# Editing a minibinder against a putative toxin of Peptacetobacter

The target was the putative toxin component of a toxin-antitoxin system from Peptacetobacter.

Target sequence: MDVKEYVSIIKKKANTDDVFELVDYFNINVIETDLGSSTLGMYRYIKRNKFIFLNNDLEHYQKKFVLAHELGHAILHSDLNCFFLEKKTLYLKNKFEIEANKFAVELLVSDDDLKELEGYTIEQMSAILNIPSDLLKYKFK

Starting binder: MTIEELRERLEKKLSDEEKFIKFIQKAAKSHSKLLLIVIKFLSGDITEDEFIEILDENEELMEEFLSLLEN

Predicted starting complex, target first:
């Protein structure tokens, strides 16, 4: 099952497309704290509890993307316990980070959102949606 | 305080889900540097000996850890 299908299924199951509501539905503990200057977010599975830590200096739109990225780890990689999202690691080539980024983009950008932006460049869509253009490319196969 | 006493107090804070979540939330509010070290220990990324050594080498972190254990 690919990431887009997973995202579609979880939105229907939880009856929402709001990432903040989805983390509540999945009983994930979201904690905002100082993660230092290079870490945006972190997913950890500790003593049978799922935690997402968000750096507390994030703007609201960054918080949405970082939370969606870490939710990707919680859903797709729940047994893995060492994910950090750093400011410059959003473009990591490893399989798990690619899947988490794709999960975040699929969750935050619907096909209808793209239809409404038909005719815009990827750079223009990136600015409107607040999604890095390199990551937005996942929507265009 | 001995290592055994620290271990016992920490285990008491982690004894159930509610206490564990409160401990993590409290550490996150005012002890973020300590929180990251505690998470590494609880996840198995560092050993108990490494965890204690880090605390022993940093009086501020040790004082913060003891404060978390007291409440």
């Amino acid at each position: 099952m690919d990431v887009k299908e997973y995202v579609s299924i979880i939105k229907k199951k939880a009856n929402t497309d709001d990432v903040f509501e989805l983390v509540d539905y999945f009983n994930i503990n979201v904690i905002e704290t100082d993660l230092g200057s290079s870490t945006l977010g972190m997913y950890r599975y500790i003593k049978r509890n799922k935690f997402i830590f968000l750096n507390n200096d994030l703007e609201h739109y960054q918080k949405k993307f970082v939370l969606a990225h870490e939710l990707g780890h919680a859903i797709l990689h729940s047994d893995l316990n060492c994910f950090f999202l750093e400011k410059k690691t959003l473009y990591l080539k490893n399989k798990f980070e690619i899947e988490a980024n794709k999960f975040a983009v699929e969750l935050l950008v619907s096909d209808d959102d793209l239809k409404e932006l038909e005719g815009y460049t990827i750079e223009q869509m990136s600015a409107i949606l607040n999604i890095p253009s390199d990551l937005l490319k996942y929507k265009f196969k | 305080m001995t290592i055994e006493e620290l271990r016992e107090r920490l285990e008491k804070k982690l004894s159930d889900e509610e206490k564990f979540i409160k401990f993590i939330q409290k550490a996150a509010k005012s002890h973020s540097k300590l929180l990251l070290i505690v998470i590494k220990f609880l996840s198995g990324d560092i050993t108990e000996d490494e965890f204690i050594e880090i605390l022993d080498e940093n009086e501020e972190l040790m004082e913060e850890f003891l404060s978390l254990l007291e409440n």

All structures and binding effects described here were computed, not measured.

## L35->S + L36->N

The variant L35->S + L36->N, in binder helix 3, was predicted to be deleterious. Binder L35 had rested against target T33 and F53, whereas serine only grazed T33 and D34. Position 36 made little contact either way, so the lost hydrophobic cover over F53 was a plausible cause. The starting design remained the template.

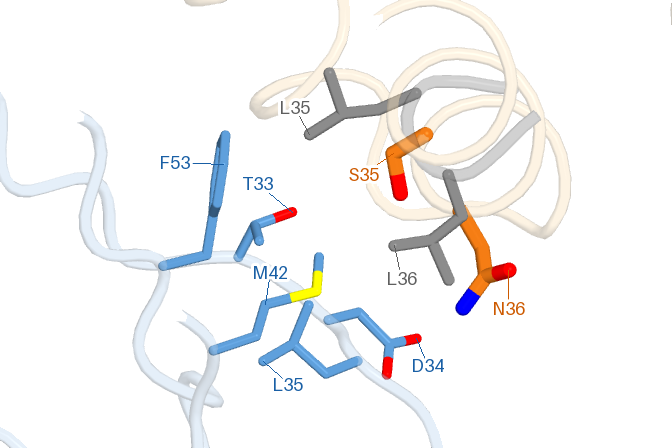
L35->S + L36->N near target T33, M42 and F53, with old side chains gray, new ones orange and target residues blue. Here and below, any dashes link polar atoms that lie close in one sampled model; the description keeps to bonds found in a majority of the models.

## A28->L + D45->E

A deleterious effect was also predicted for A28->L + D45->E. In helix 2, leucine met target I31 but lost alanine's backbone hydrogen bond to T33, and the pose shifted. Loop residue 45 kept its salt bridge with target R44, suggesting that the bulk at 28 was the problem.

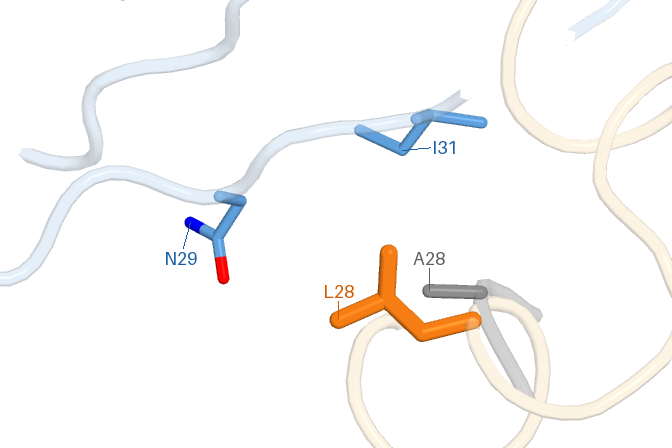
A28->L near target N29 and I31, with the old binder laid onto the new pose.

## F20->L + S43->Y

F20->L + S43->Y was predicted to be neutral and was not retained. In helix 2, leucine kept phenylalanine's contacts with target I46, N49 and F51, losing K47. In helix 3, tyrosine settled against target R44, which serine had only brushed.

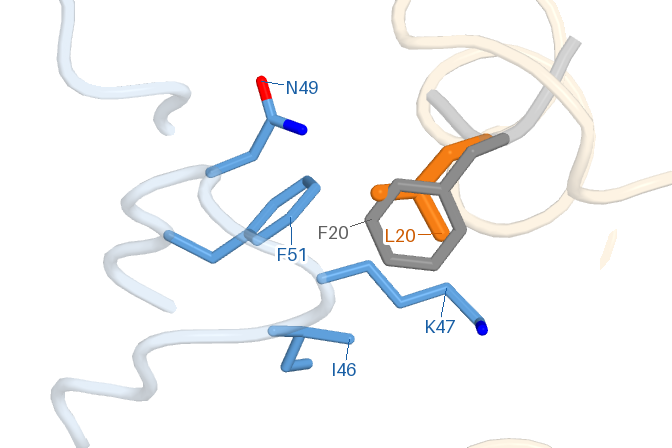
F20->L among target I46, K47, N49 and F51.

## Q25->R + S32->R

Q25->R + S32->R was predicted to be beneficial and became the template. R25, in helix 2, lay against target I31, which glutamine had scarcely reached. In helix 3, S32 had contacted only target D34, while arginine formed a salt bridge with it and extended along the target's L35 and G36. Charge pairing and greater reach may both have helped.

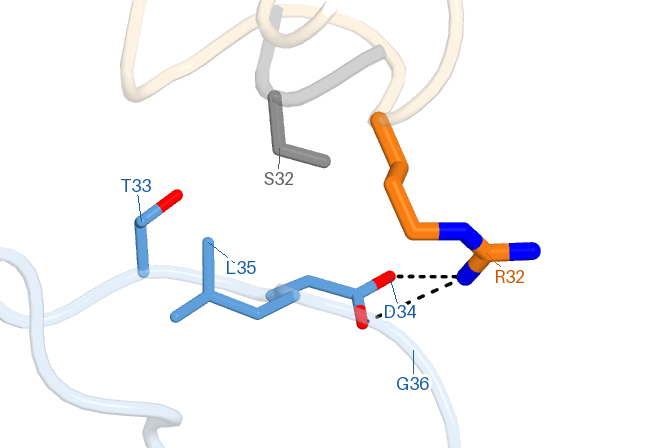
S32->R beside target D34, L35 and G36.

## L14->I + R25->M

The prediction for L14->I + R25->M was deleterious. Isoleucine gave helix 1 a new contact with target K47, and methionine still touched I31. Elsewhere, binder E17 lost its hydrogen bond to target N49, but the contacts at the edited sites did not explain the decline.

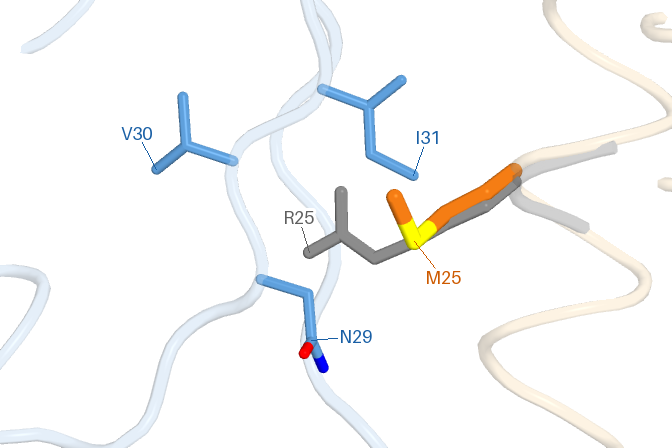
R25->M near target N29, V30 and I31.

## L36->W + I39->L

In helix 3, L36->W + I39->L was predicted to be neutral, leaving the template unchanged. Tryptophan firmed up a marginal contact with target M42. Leucine kept only F53 of isoleucine's target partners M42, R44 and F53, so a gain may have offset a loss.

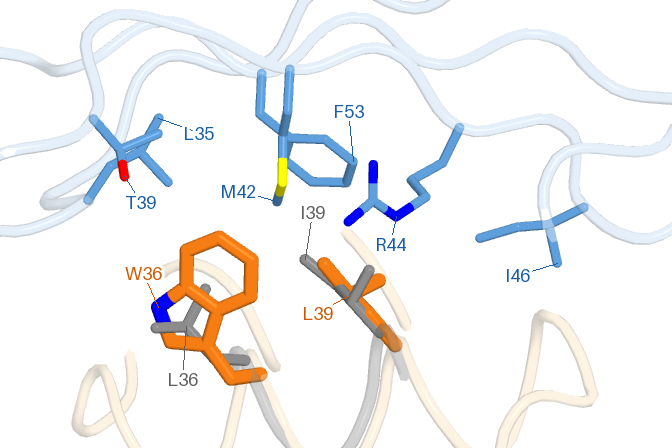
L36->W + I39->L near target M42, R44 and F53.

## A28->D + L42->F

A28->D + L42->F was predicted to be strongly deleterious. Aspartate touched target I31 and hydrogen-bonded to T33, while phenylalanine, in helix 3, increased contact with I46. However, binder I24 left target F53, and E17 exchanged N49 for R48. A charge beside hydrophobic I31, or extra bulk at either site, may have unsettled helix 2.

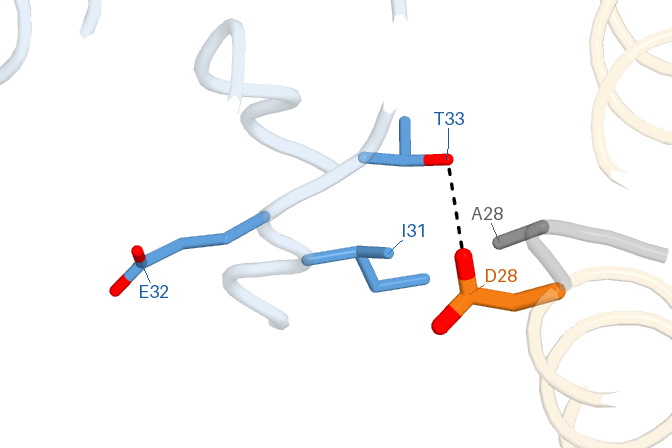
A28->D beside target I31, E32 and T33.

## F20->L + L35->Q

F20->L + L35->Q gave a deleterious prediction. This time L20 retained only target K47, losing I46, N49 and F51. Glutamine traded leucine's contact with target T33 for a hydrogen bond to the D34 backbone. Since F20->L had appeared in a neutral variant, the polar residue at 35 was the likelier liability.

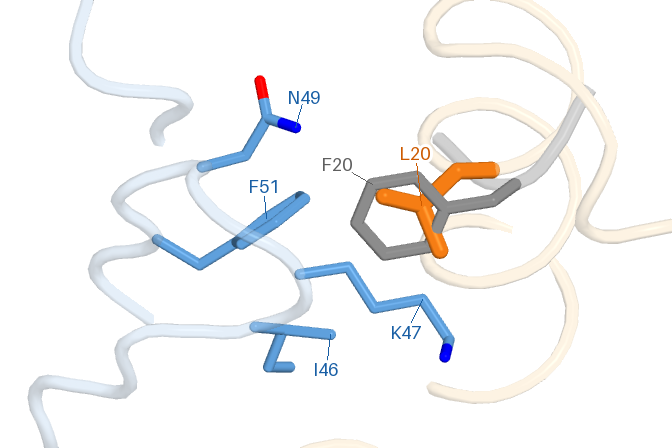
F20->L near target I46, K47, N49 and F51.

## E17->D + L36->M

E17->D + L36->M was predicted to be beneficial, and both edits entered the template. The shorter acid in helix 2 preserved the hydrogen bond to target N49, and flexible methionine fitted against M42, which leucine had barely reached. Binder L14 also gained target K47, and I39 gained I46. The edits' separate contributions were unresolved.

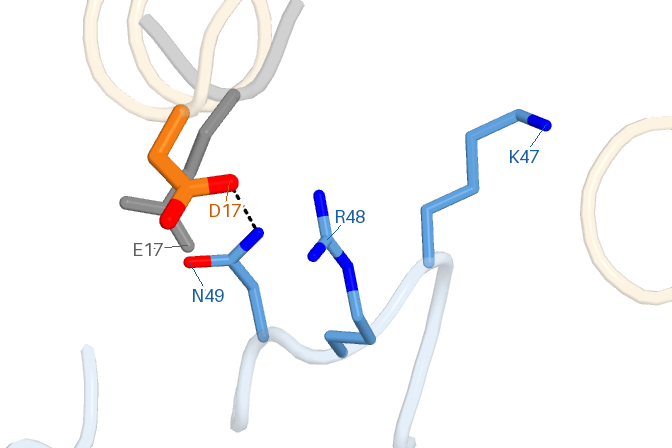
E17->D near target K47, R48 and N49.

## L35->Y + D45->F

A strongly deleterious effect was predicted for L35->Y + D45->F. Tyrosine gave up leucine's contact with target F53, instead touching T33 and hydrogen-bonding to the D34 backbone. F45 kept aspartate's contact with target F83 and added K87. As with glutamine, a polar bond at 35 may have been poor compensation for hydrophobic packing.

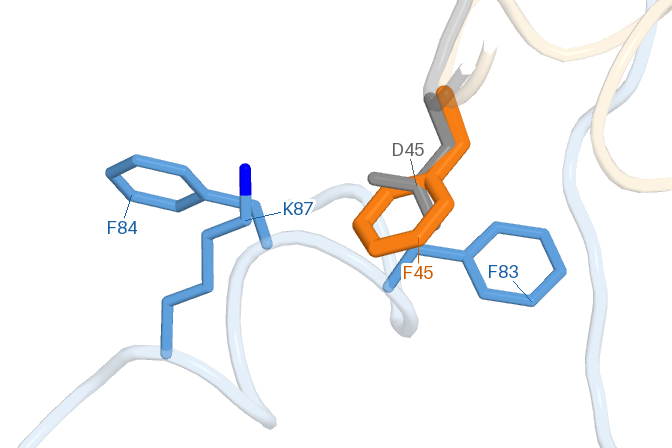
D45->F near target F83, F84 and K87.

## D17->G + R25->H

D17->G + R25->H was likewise predicted to be strongly deleterious. Glycine lost the hydrogen bond to target N49. Histidine stayed on I31 but lacked the bond that arginine made to the target's V30 backbone in this template. Two polar links thus disappeared, and glycine may also have destabilized helix 2.

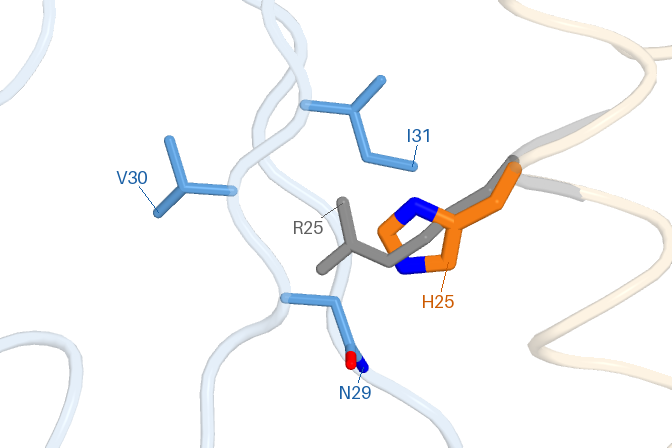
R25->H near target N29, V30 and I31.

## F20->L + L35->F

The combination F20->L + L35->F was predicted to be beneficial and was carried forward. L20 kept all of phenylalanine's target partners, I46, K47, N49 and F51. Where L35 had touched only target F53, F35 spanned T33, M42 and F53. Given the mixed outcomes with F20->L, this broader nonpolar coverage was the more probable source of the gain.

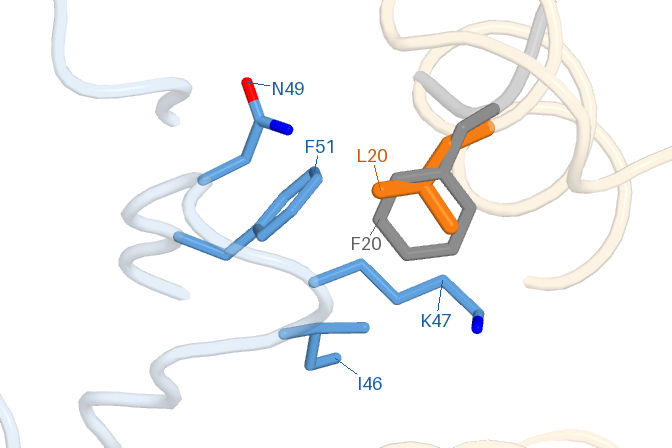
F20->L against target I46, K47, N49 and F51.

## R25->Y + A28->I

R25->Y + A28->I was predicted to be strongly deleterious. Tyrosine retained contact with target I31. Isoleucine also leaned on I31, but the backbone hydrogen bond from 28 to T33 vanished, as it had with leucine. A larger residue here probably held helix 2 away from the target strand.

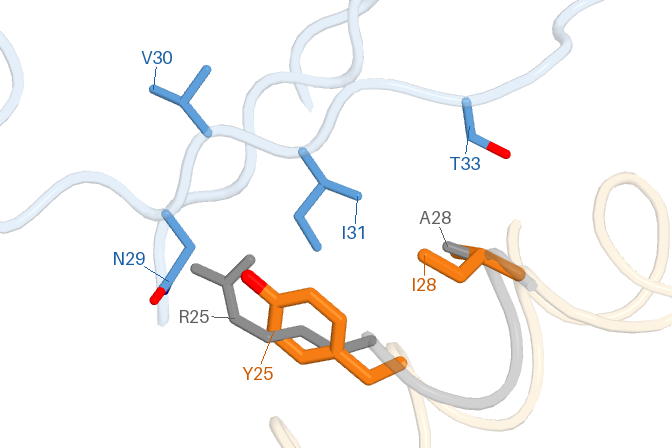
R25->Y + A28->I near target V30, I31 and T33.

## R25->E + D45->I

R25->E + D45->I came out neutral in prediction and was not adopted. Glutamate still contacted target I31, suggesting that a positive charge at 25 was dispensable. Isoleucine replaced the salt bridge to target R44 with packing against R44, N81 and F84, which may have compensated.

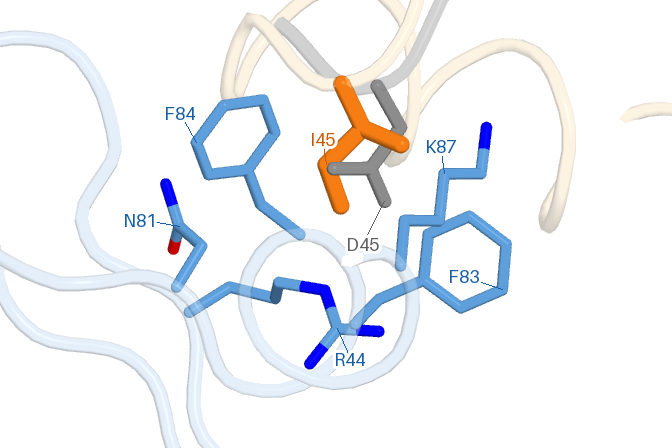
D45->I near target R44, N81 and F84.

## L42->W + S43->K

For L42->W + S43->K, the predicted effect was strongly deleterious. Tryptophan expanded leucine's contact with target I46 to include M42, R44 and F53. Lysine hydrogen-bonded to target T39 but lost serine's contact with R44 and backbone bond to N81. Binder R32 also left the target's L35 and G36, suggesting that the added bulk disturbed helix 3.

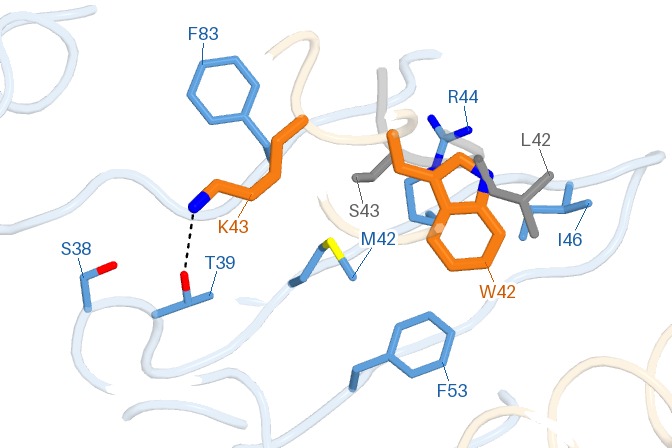
L42->W + S43->K near target T39, R44, I46 and F53, with the old binder laid onto the new pose.

## I21->M + I39->W

I21->M + I39->W was predicted to be strongly deleterious, and the binder could not be placed reliably. In the template, I21 of helix 2 touched target N29 and F51, while I39 nestled among R44, I46 and F53. Tryptophan may have been too large there, although no new contacts were available to confirm this.

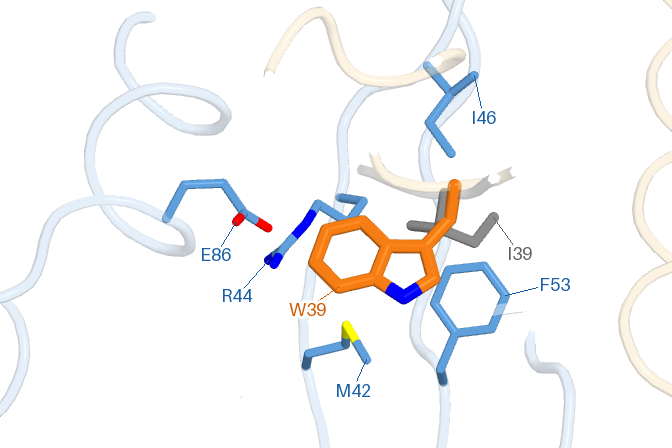
I39->W near target M42, R44, I46 and F53.

## R32->Q + F35->W

R32->Q + F35->W was predicted to be deleterious. Glutamine still touched target D34 and G36 but lost both the salt bridge and the target's L35. Tryptophan kept target T33 and F53 but not M42. Either loss could have accounted for the outcome.

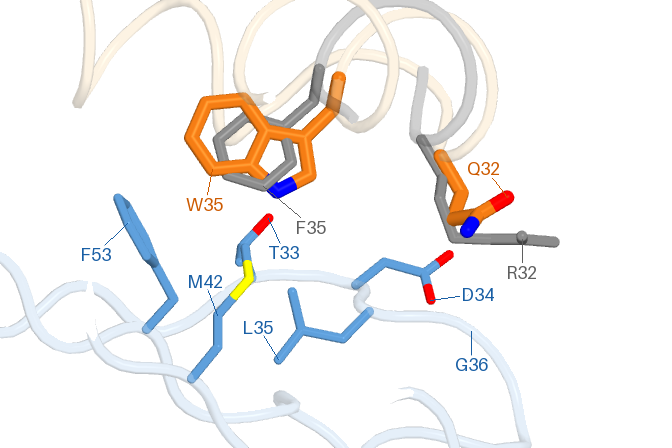
R32->Q + F35->W near target D34, G36, M42 and F53.

## S43->T + D45->E

A neutral effect was predicted for S43->T + D45->E, so the template stood. Threonine touched target R44, I46, N81 and F83 without serine's backbone bond to N81. Glutamate exchanged the R44 salt bridge for contact with target F83. Added packing apparently balanced the lost polar links.

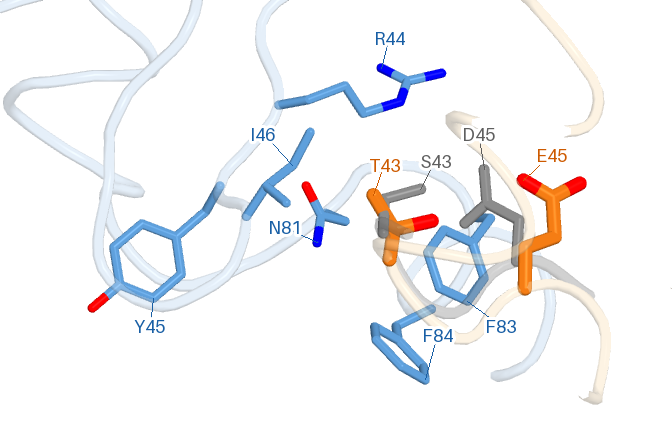
S43->T + D45->E near target R44, N81 and F83.

## The resulting design and the target's preferences

The best design carried E17->D + F20->L + Q25->R + S32->R + L35->F + L36->M. It was predicted to be far better than the starting binder, with a confidently modelled interface.

Final binder: MTIEELRERLEKKLSDDEKLIKFIRKAAKSHRKLFMIVIKFLSGDITEDEFIEILDENEELMEEFLSLLEN

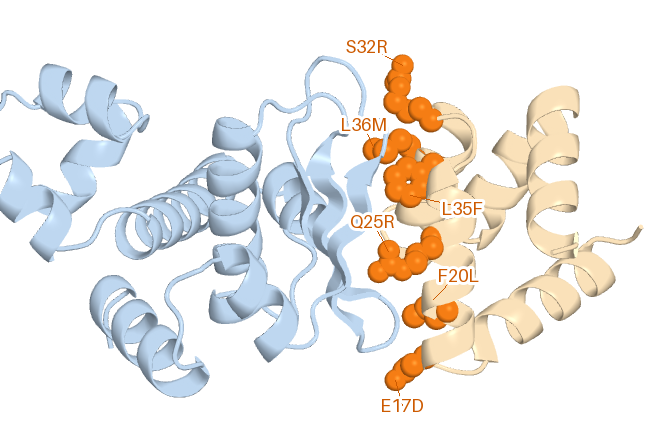
The final complex, with the target pale blue, the binder pale orange and side chains differing from the start as orange spheres.

Because edits came in pairs, preferences at individual positions remained inferences. The predictions favored a hydrophobic face on helices 2 and 3 covering the target strands at M42, I46, F51 and F53. Binder L20, I21, I24, I39 and L42 supplied medium-sized aliphatic side chains, with phenylalanine at 35 and methionine at 36 extending the cover to target M42.

Around this core, the predictions favored aspartate at binder position 17 to bond with target N49, arginine at 32 to pair with D34, and a small alanine at 28 whose backbone could reach T33. Arginine or glutamate could lie against target I31 from position 25, while positions 43 and 45 tolerated several side chains.

The predictions argued against larger residues at binder position 28, serine, glutamine, tyrosine or tryptophan at 35, aromatic rings at 25, 39 or 42, glycine at 17 and lysine at 43. Extra contacts at one site were generally not favored when they displaced those already holding the helices against the target.